Scientist: Which surface does our 67-residue minibinder cover on its target, a phage head morphogenesis domain-containing protein from Sphingomonas?

The target sequence is: MIEEAAAREAVEHLGLLTPEAITTIAQLLQGDMSEPPNALATRYRKEGEQISDADKRVLRIRRNGFLSRQALAEITPAGLSDPLAAHETTLLRATFTVIRHRRVAEGAKLKERLGKCFVGFAHETLNRDCAACNRLDGLVTDAANAAILPPVGCSCPTANYGISPKIDWLADVD

The starting binder is: PAFMDRSLSTDERIDALVAEFRRQRRELLAADPDPGPELRELAAEFDRIFQDIIDDEERRLFRRWFR

Predicted structure:
Amino acid sequence: MIEEAAAREAVEHLGLLTPEAITTIAQLLQGDMSEPPNALATRYRKEGEQISDADKRVLRIRRNGFLSRQALAEITPAGLSDPLAAHETTLLRATFTVIRHRRVAEGAKLKERLGKCFVGFAHETLNRDCAACNRLDGLVTDAANAAILPPVGCSCPTANYGISPKIDWLADVD
Amino acid sequence: PAFMDRSLSTDERIDALVAEFRRQRRELLAADPDPGPELRELAAEFDRIFQDIIDDEERRLFRRWFR
């Protein structure tokens, strides 16, 4: 399953959540992708018995923030420095890994239809204040080298990047 | 035209668009062996249509939640 592979990659690469989180993340990703990654992270943390107000204070989480006992148990020592970000960052990466897999498959179809006219993927960003996102803006790659998102060094709380097919309609003119 | 028909799949719309572009390009080249400005204008028009088709697919498959 693409969703399970993406969840596993994100959990293993980031080291913020334990392997037990992989199944939950994969299930969240199998929805119709109608929710953004931060909403999926909230659903993850909201499911189950919530930790006490005293525990939230120790973890620096507002009283109206969600973190279930199960979700807390699935955070690694590295993730405990910012428990809410541990889930958000992991889900953001896993979501964009699924999107990247779809774009690669779409690229193969476009290459078949358009041949030399299919250049690859153009990248753009909506967040001018993030240096990592700004390095992506205007980047054009072939399908195999489409960017892994979020880019290294990005700390944006939401996804502000897009990948779209780039066509040179005149590339095969004799 | 089929590429404007939202009831068709994205693949069918793109196939129709590519076929129509190649037909119109062929006609321009038959009428003028060096129709540079007209070719660039045709390419720009078809690129706009292509991007609209891609945007329709994005809205259908995942609601765009960063814009």

Colleague: It covers a helical face rich in charged side chains, a neighboring strand and two loops. All the structures and outcomes here are computed predictions, with no experimental check.

Scientist: In the starting binder, Phe21 rests on target Trp169, Ala43 on target Leu170, and Arg67 has no lasting contact. Suppose Phe21Ile + Ala43Tyr + Arg67Tyr were introduced. What would happen to binding?

Colleague: It would probably weaken greatly. Ile21 still meets target Trp169, Tyr43 touches both target residues, and Tyr67 stays free, while binder Leu39 loses target Leu170. Tyrosine may crowd that loop, or isoleucine cover it poorly. The start remains the parent sequence, the best so far, on which the next design is built.

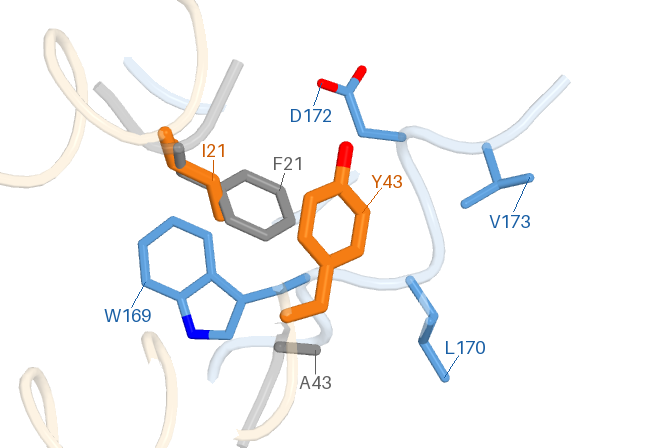
Ala43Tyr and Phe21Ile near target Trp169 and Leu170, with old side chains gray, new ones orange and target residues blue. Only one of the repeated predictions is pictured each time, with dashes for its possible hydrogen bonds; some don't hold up in repeat predictions, and the text doesn't count them.

Scientist: Binder Phe50 lies against target Leu110, Pro165, Ile167 and Trp169. Binder Ile54 shares that proline, and binder Phe66 grazes target Ala159. Does Phe50Gly + Ile54Ala + Phe66Ile bind less or more avidly than the parent sequence?

Colleague: Far less avidly, by prediction. Gly50 and Ala54 have no stable contacts, and Ile66 only brushes the target. Losing the Phe50 ring is the likeliest cause, since glycine has no side chain to cover that hydrophobic patch, but no design isolates it.

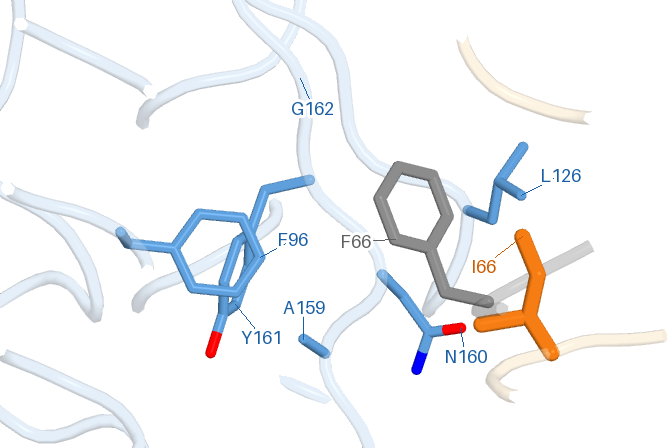
Phe66Ile near target Phe96, Ala159 and Asn160.

Scientist: Binder Asp11 forms salt bridges with target Lys109 and Arg113, and binder Phe21 touches target Trp169. In the binder's tail, Trp65 spans target Glu35, Pro36, Pro37, Thr95 and Phe96. Is Asp11Lys + Phe21Asn + Trp65Phe an upgrade?

Colleague: No, it's a large predicted downgrade. Lys11 loses both bridges, Asn21 still meets target Trp169, and Phe65 keeps only the two prolines. Repulsion between positive charges and reduced aromatic coverage could both contribute.

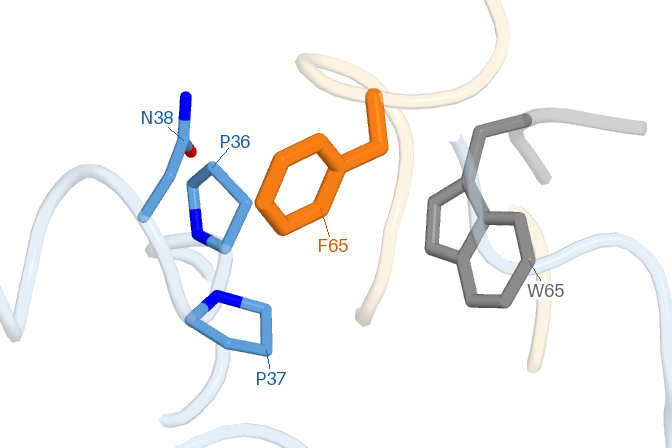
Trp65Phe near target Pro36 and Pro37, with the old binder laid onto the new pose.

Scientist: Phe62, also in the binder's tail, has no consistent partner. Would Phe62His be a stronger or a weaker candidate?

Colleague: Neither; it is predicted to be equivalent, so the parent sequence stays. His62 settles against target Met33 and Ile99, but those contacts bring no evident gain.

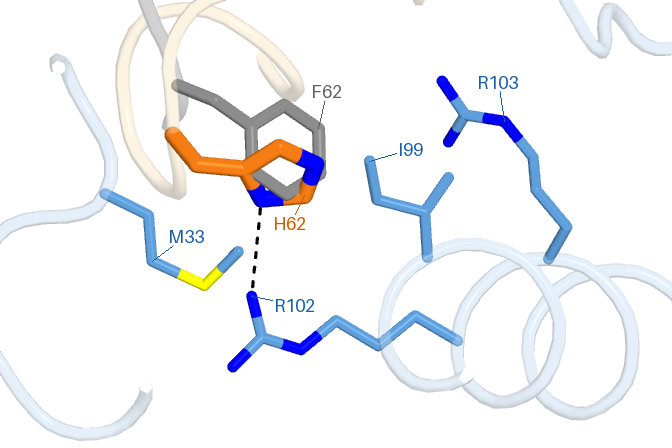
Phe62His near target Met33 and Ile99.

Scientist: Binder Phe21 and Asp47 both touch target Trp169, the aspartate with a hydrogen bond, and binder Glu58 pairs with target Arg103. Is binding better after Phe21Tyr + Asp47Met + Glu58Ala, or not?

Colleague: Not better; predicted binding is about unchanged. Tyr21 adds a hydrogen bond to the backbone of target Trp169 and reaches target Val173. Met47 keeps the packing without the hydrogen bond, and Ala58 loses the salt bridge. Either the lost polar contacts matter little or the gains offset them.

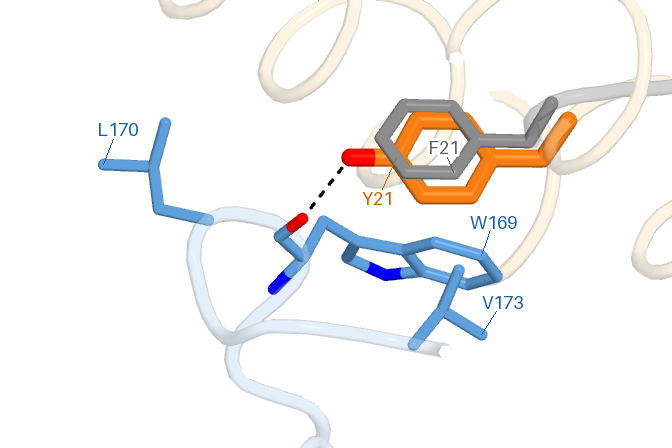
Phe21Tyr near target Trp169, Leu170 and Val173.

Scientist: Leu61, in the binder's second helix, only skims target Met33. Suppose Leu61Arg were introduced. What would happen?

Colleague: Predicted binding improves, and this becomes the parent sequence. Arg61 forms a salt bridge with target Glu106, despite lying near target Arg103. Binder Glu57 no longer sits close to that glutamate, and binder Trp65 gains a hydrogen bond to the backbone of target Glu35. Better charge pairing and a better seated tail are plausible reasons.

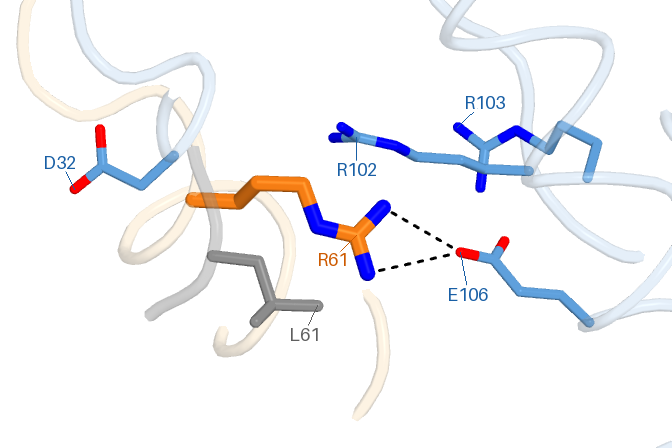
Leu61Arg near target Arg102, Arg103 and Glu106.

Scientist: Binder Phe21 still rests on target Trp169. Does Phe21Tyr alone bind less or more avidly than the new parent sequence?

Colleague: About equally avidly, as modelled. Tyr21 again bonds to the target backbone and reaches target Val173, but binder Val18 loses target Trp169. A hydroxyl gives up water to make such a bond, which may leave little net benefit.

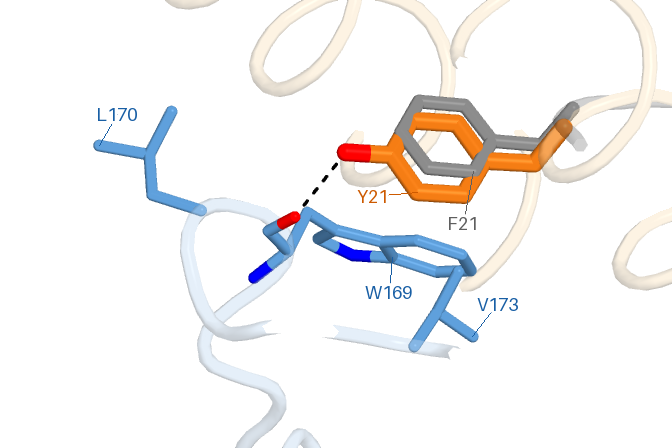
Phe21Tyr beside target Trp169 and Val173.

Scientist: Val18, in the binder's first helix, touches target Leu114 and Trp169. Binder Phe62 now lies on target Met33 and Ile99, and binder Arg63 pairs with target Asp32. Is Val18Ile + Phe62His + Arg63Pro an upgrade?

Colleague: Yes, it's a predicted upgrade, and all three mutations carry forward. Ile18 extends its packing to target Arg113, His62 hydrogen bonds to the backbone of target Met33, and Pro63 trades the salt bridge for contact with target Ser34. Isoleucine may fill space better, and proline may stiffen the tail. Phe62His alone is neutral in the starting binder, so the gain probably needs at least one of the others.

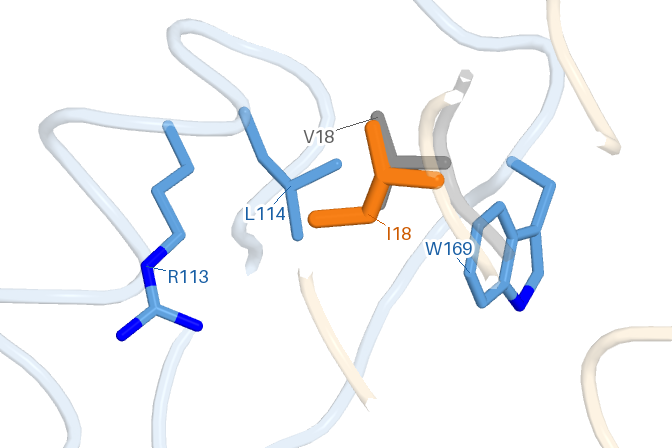
Val18Ile near target Arg113, Leu114 and Trp169.

Scientist: On the binder's second helix, Ala43 meets target Trp169 and Leu170, Phe46 grazes that tryptophan, and Phe50 covers its hydrophobic patch. Would Ala43Phe + Phe46Trp + Phe50Tyr be a stronger or a weaker candidate?

Colleague: Much weaker, the prediction suggests. Phe43 and Trp46 both press on target Trp169, while binder Leu17 and Ile18 lose it. Tyr50 keeps only target Leu110 and Pro165. The added bulk seems to disrupt a close fit, and the hydroxyl may suit the nonpolar patch poorly.

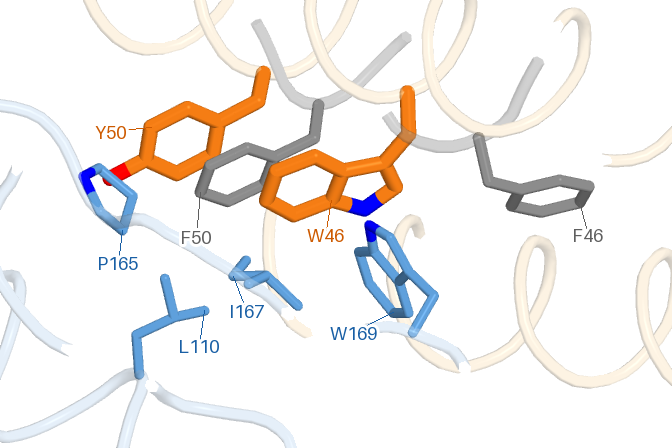
Phe50Tyr and Phe46Trp near target Leu110, Pro165, Ile167 and Trp169.

Scientist: Binder Ile54 has no stable contact in this parent sequence. Is binding better after Ile54Leu, or not?

Colleague: Not better; it is expected to stay about the same. Leu54 reaches target Pro165, but exchanging such similar side chains apparently adds little.

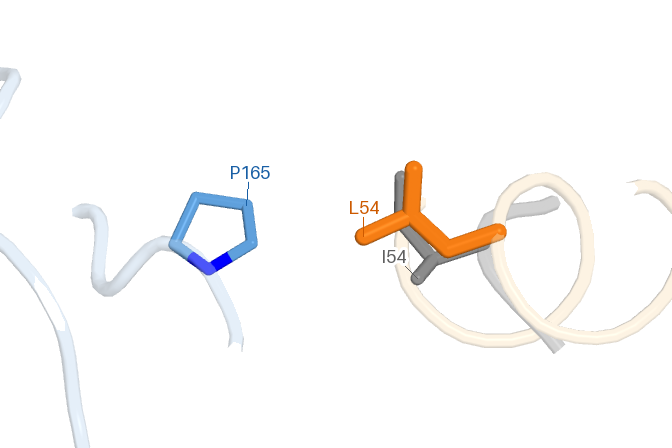
Ile54Leu beside target Pro165.

Scientist: Binder Leu17 leans on target Trp169, and binder Arg40 brushes target Leu170. Suppose Leu17Pro + Arg40Met were introduced. What would happen to binding?

Colleague: It would be expected to weaken. Pro17 loses the tryptophan, while Met40 remains marginal. Proline is the likelier cause, because it lacks the backbone hydrogen bond donor that supports the binder's first helix.

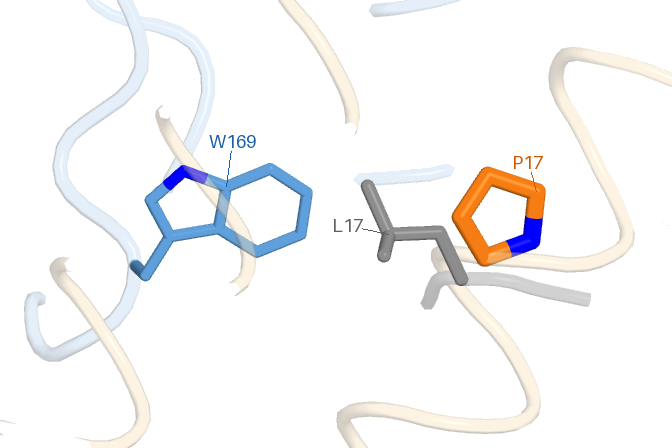
Leu17Pro near target Trp169.

Scientist: Asp55, in the binder's second helix, has no regular target partner. Does Asp55Ala bind less or more avidly than the parent sequence?

Colleague: About equally avidly, by prediction. Ala55 has no partner either, which suggests this charge contributes little to the interface.

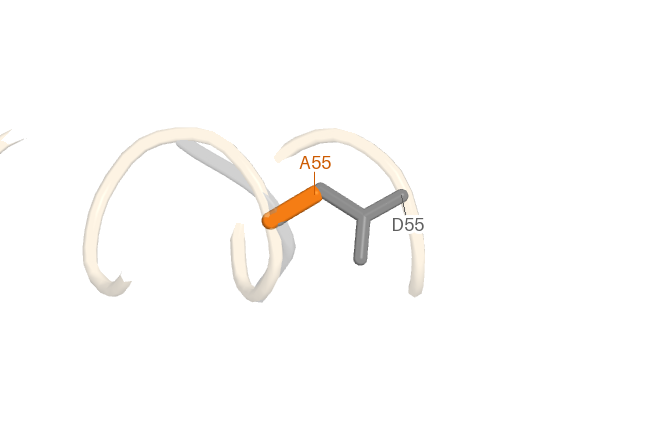
Asp55Ala, with no target residue close enough to be drawn.

Scientist: Binder Arg64 hydrogen bonds to target Ser34, including backbone to backbone, and forms a salt bridge with target Glu35. Is Arg64His an upgrade?

Colleague: No, it's a predicted sideways move. His64 loses the salt bridge but keeps the backbone bond and touches both residues. The backbone pairing may matter more here than the charge.

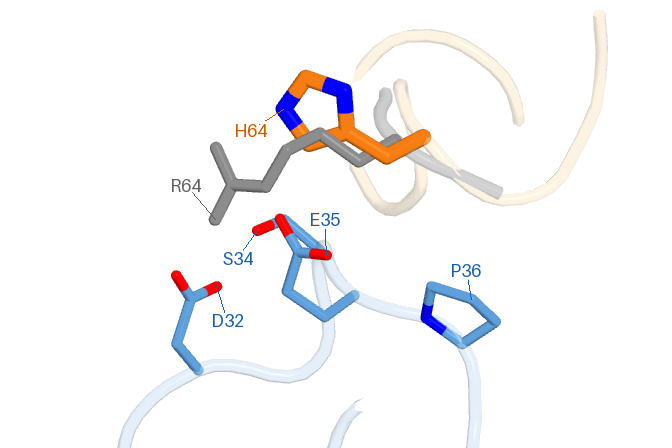
Arg64His near target Ser34 and Glu35.

Scientist: Binder Gln51 skims target Ser164 and Pro165. Binder Arg61 pairs with target Glu106, close to two target arginines, and binder His62 bonds to the backbone of target Met33. Would Gln51Leu + Arg61Ile + His62Phe be a stronger or a weaker candidate?

Colleague: Weaker, as modelled. Leu51 finds no partner, Ile61 makes only glancing contacts, and Phe62 lies on target Ile99 without the hydrogen bond. Losing those polar interactions together may explain it, though their shares cannot be separated.

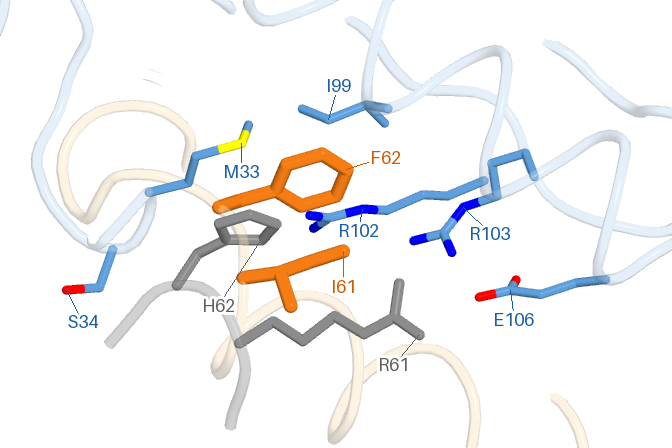
His62Phe and Arg61Ile near target Met33, Ile99 and Glu106.

Scientist: Binder Asp11 now pairs with target Lys109, and binder Glu58 with target Arg103. Is binding better after Asp11Met + Glu58Phe, or not?

Colleague: Better, yes, in the prediction, and this becomes the parent sequence. Met11 lies along target Lys109 and Arg113, Phe58 meets target Ile99, and binder Ile14 gains target Leu110. Lysine and arginine have long hydrocarbon stems, so nonpolar packing may outweigh the lost salt bridges, though neither mutation is seen alone. Binder Arg61 also loses its bridge to target Glu106, so that pairing appears dispensable here.

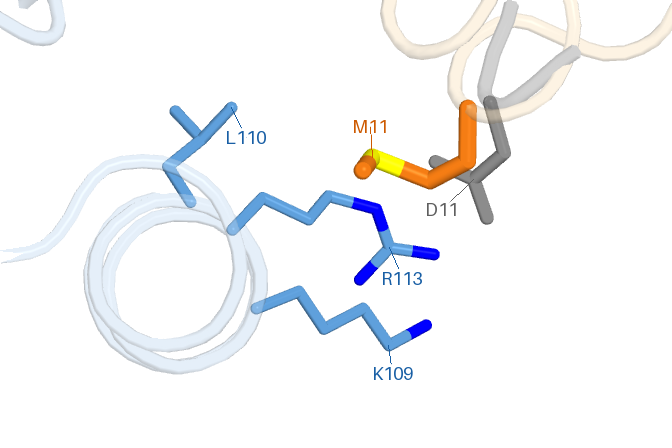
Asp11Met near target Lys109, Leu110 and Arg113.

Scientist: Binder Glu57 sits near the like charge of target Glu106, and binder Phe58 rests on target Ile99. Suppose Glu57Arg + Phe58Ala were introduced. What would happen?

Colleague: Predicted binding weakens. Arg57 pairs with target Glu106 but approaches target Arg103, while Ala58 and binder His62 both lose target Ile99. The new bridge probably cannot repay the lost packing and added repulsion. The earlier design with Ala58 has no ring to lose there, which fits its neutral outcome.

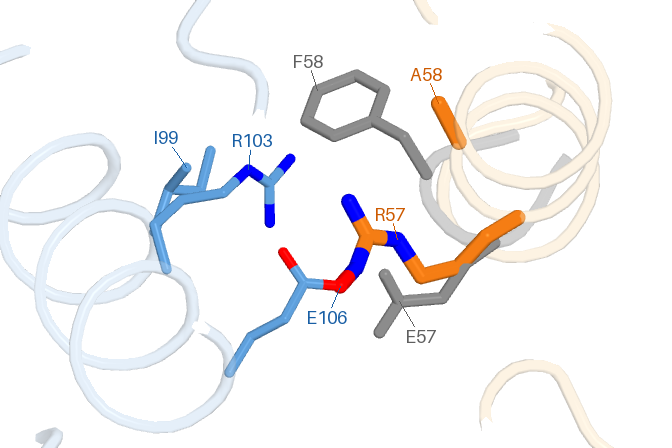
Glu57Arg and Phe58Ala near target Ile99, Arg103 and Glu106.

Scientist: Binder Phe21 remains against target Trp169. In this parent sequence, does Phe21Tyr bind less or more avidly?

Colleague: About equally avidly, as computed. Tyr21 makes the same backbone bond and touches target Val173, but binder Arg25 loses target Asp172 and Val173. The changes may cancel, and the mutation is not kept.

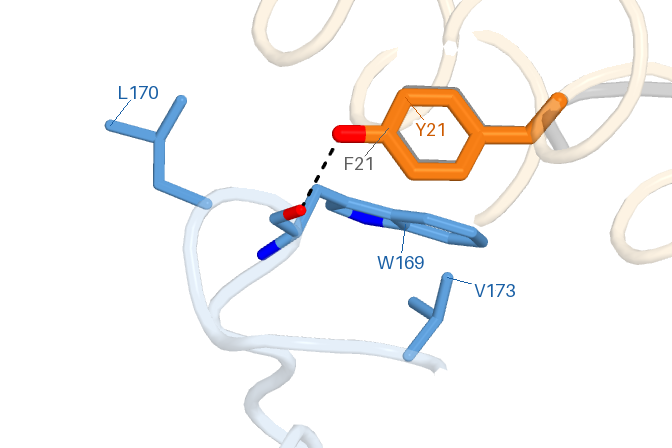
Phe21Tyr with target Trp169, Leu170 and Val173.

Scientist: Which design is best overall?

Colleague: The one carrying Asp11Met + Val18Ile + Glu58Phe + Leu61Arg + Phe62His + Arg63Pro. It is predicted to bind far better than the start, and its interface is modelled with confidence.

Its sequence is: PAFMDRSLSTMERIDALIAEFRRQRRELLAADPDPGPELRELAAEFDRIFQDIIDDEFRRRHPRWFR

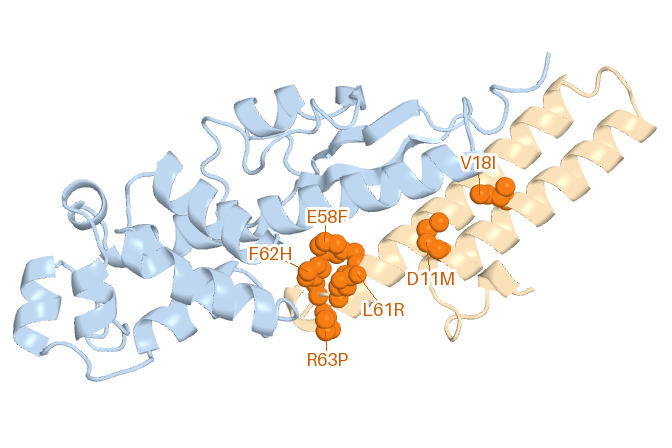
The final complex, with the target pale blue, the binder pale orange and side chains that differ from the start as orange spheres.

Scientist: What does this target want from a binder?

Colleague: The predictions favor a close hydrophobic fit around target Trp169 and Leu170, supplied by binder Leu17, Ile18, a small Ala43 and either phenylalanine or tyrosine at 21. Binder Phe50 extends that fit to target Leu110, Pro165 and Ile167. At the other end, they favor a broad ring at binder Trp65, with binder His62, Pro63 and the backbone of residue 64 following the target loop from Met33 to Glu35.

They also favor arginine at binder position 61 and, as a pair, nonpolar Met11 and Phe58 over the original acids. Binder positions 54, 55 and 64 tolerate the single mutations examined, and an extra hydrogen bond is no guarantee of a gain.

The warnings come from combined mutations, so they are less certain. The predictions disfavor crowding the target tryptophan with larger rings at binder positions 43 and 46, shrinking the aromatics at 50, 58 or 65, putting lysine at 11, and placing proline within the binder's first helix.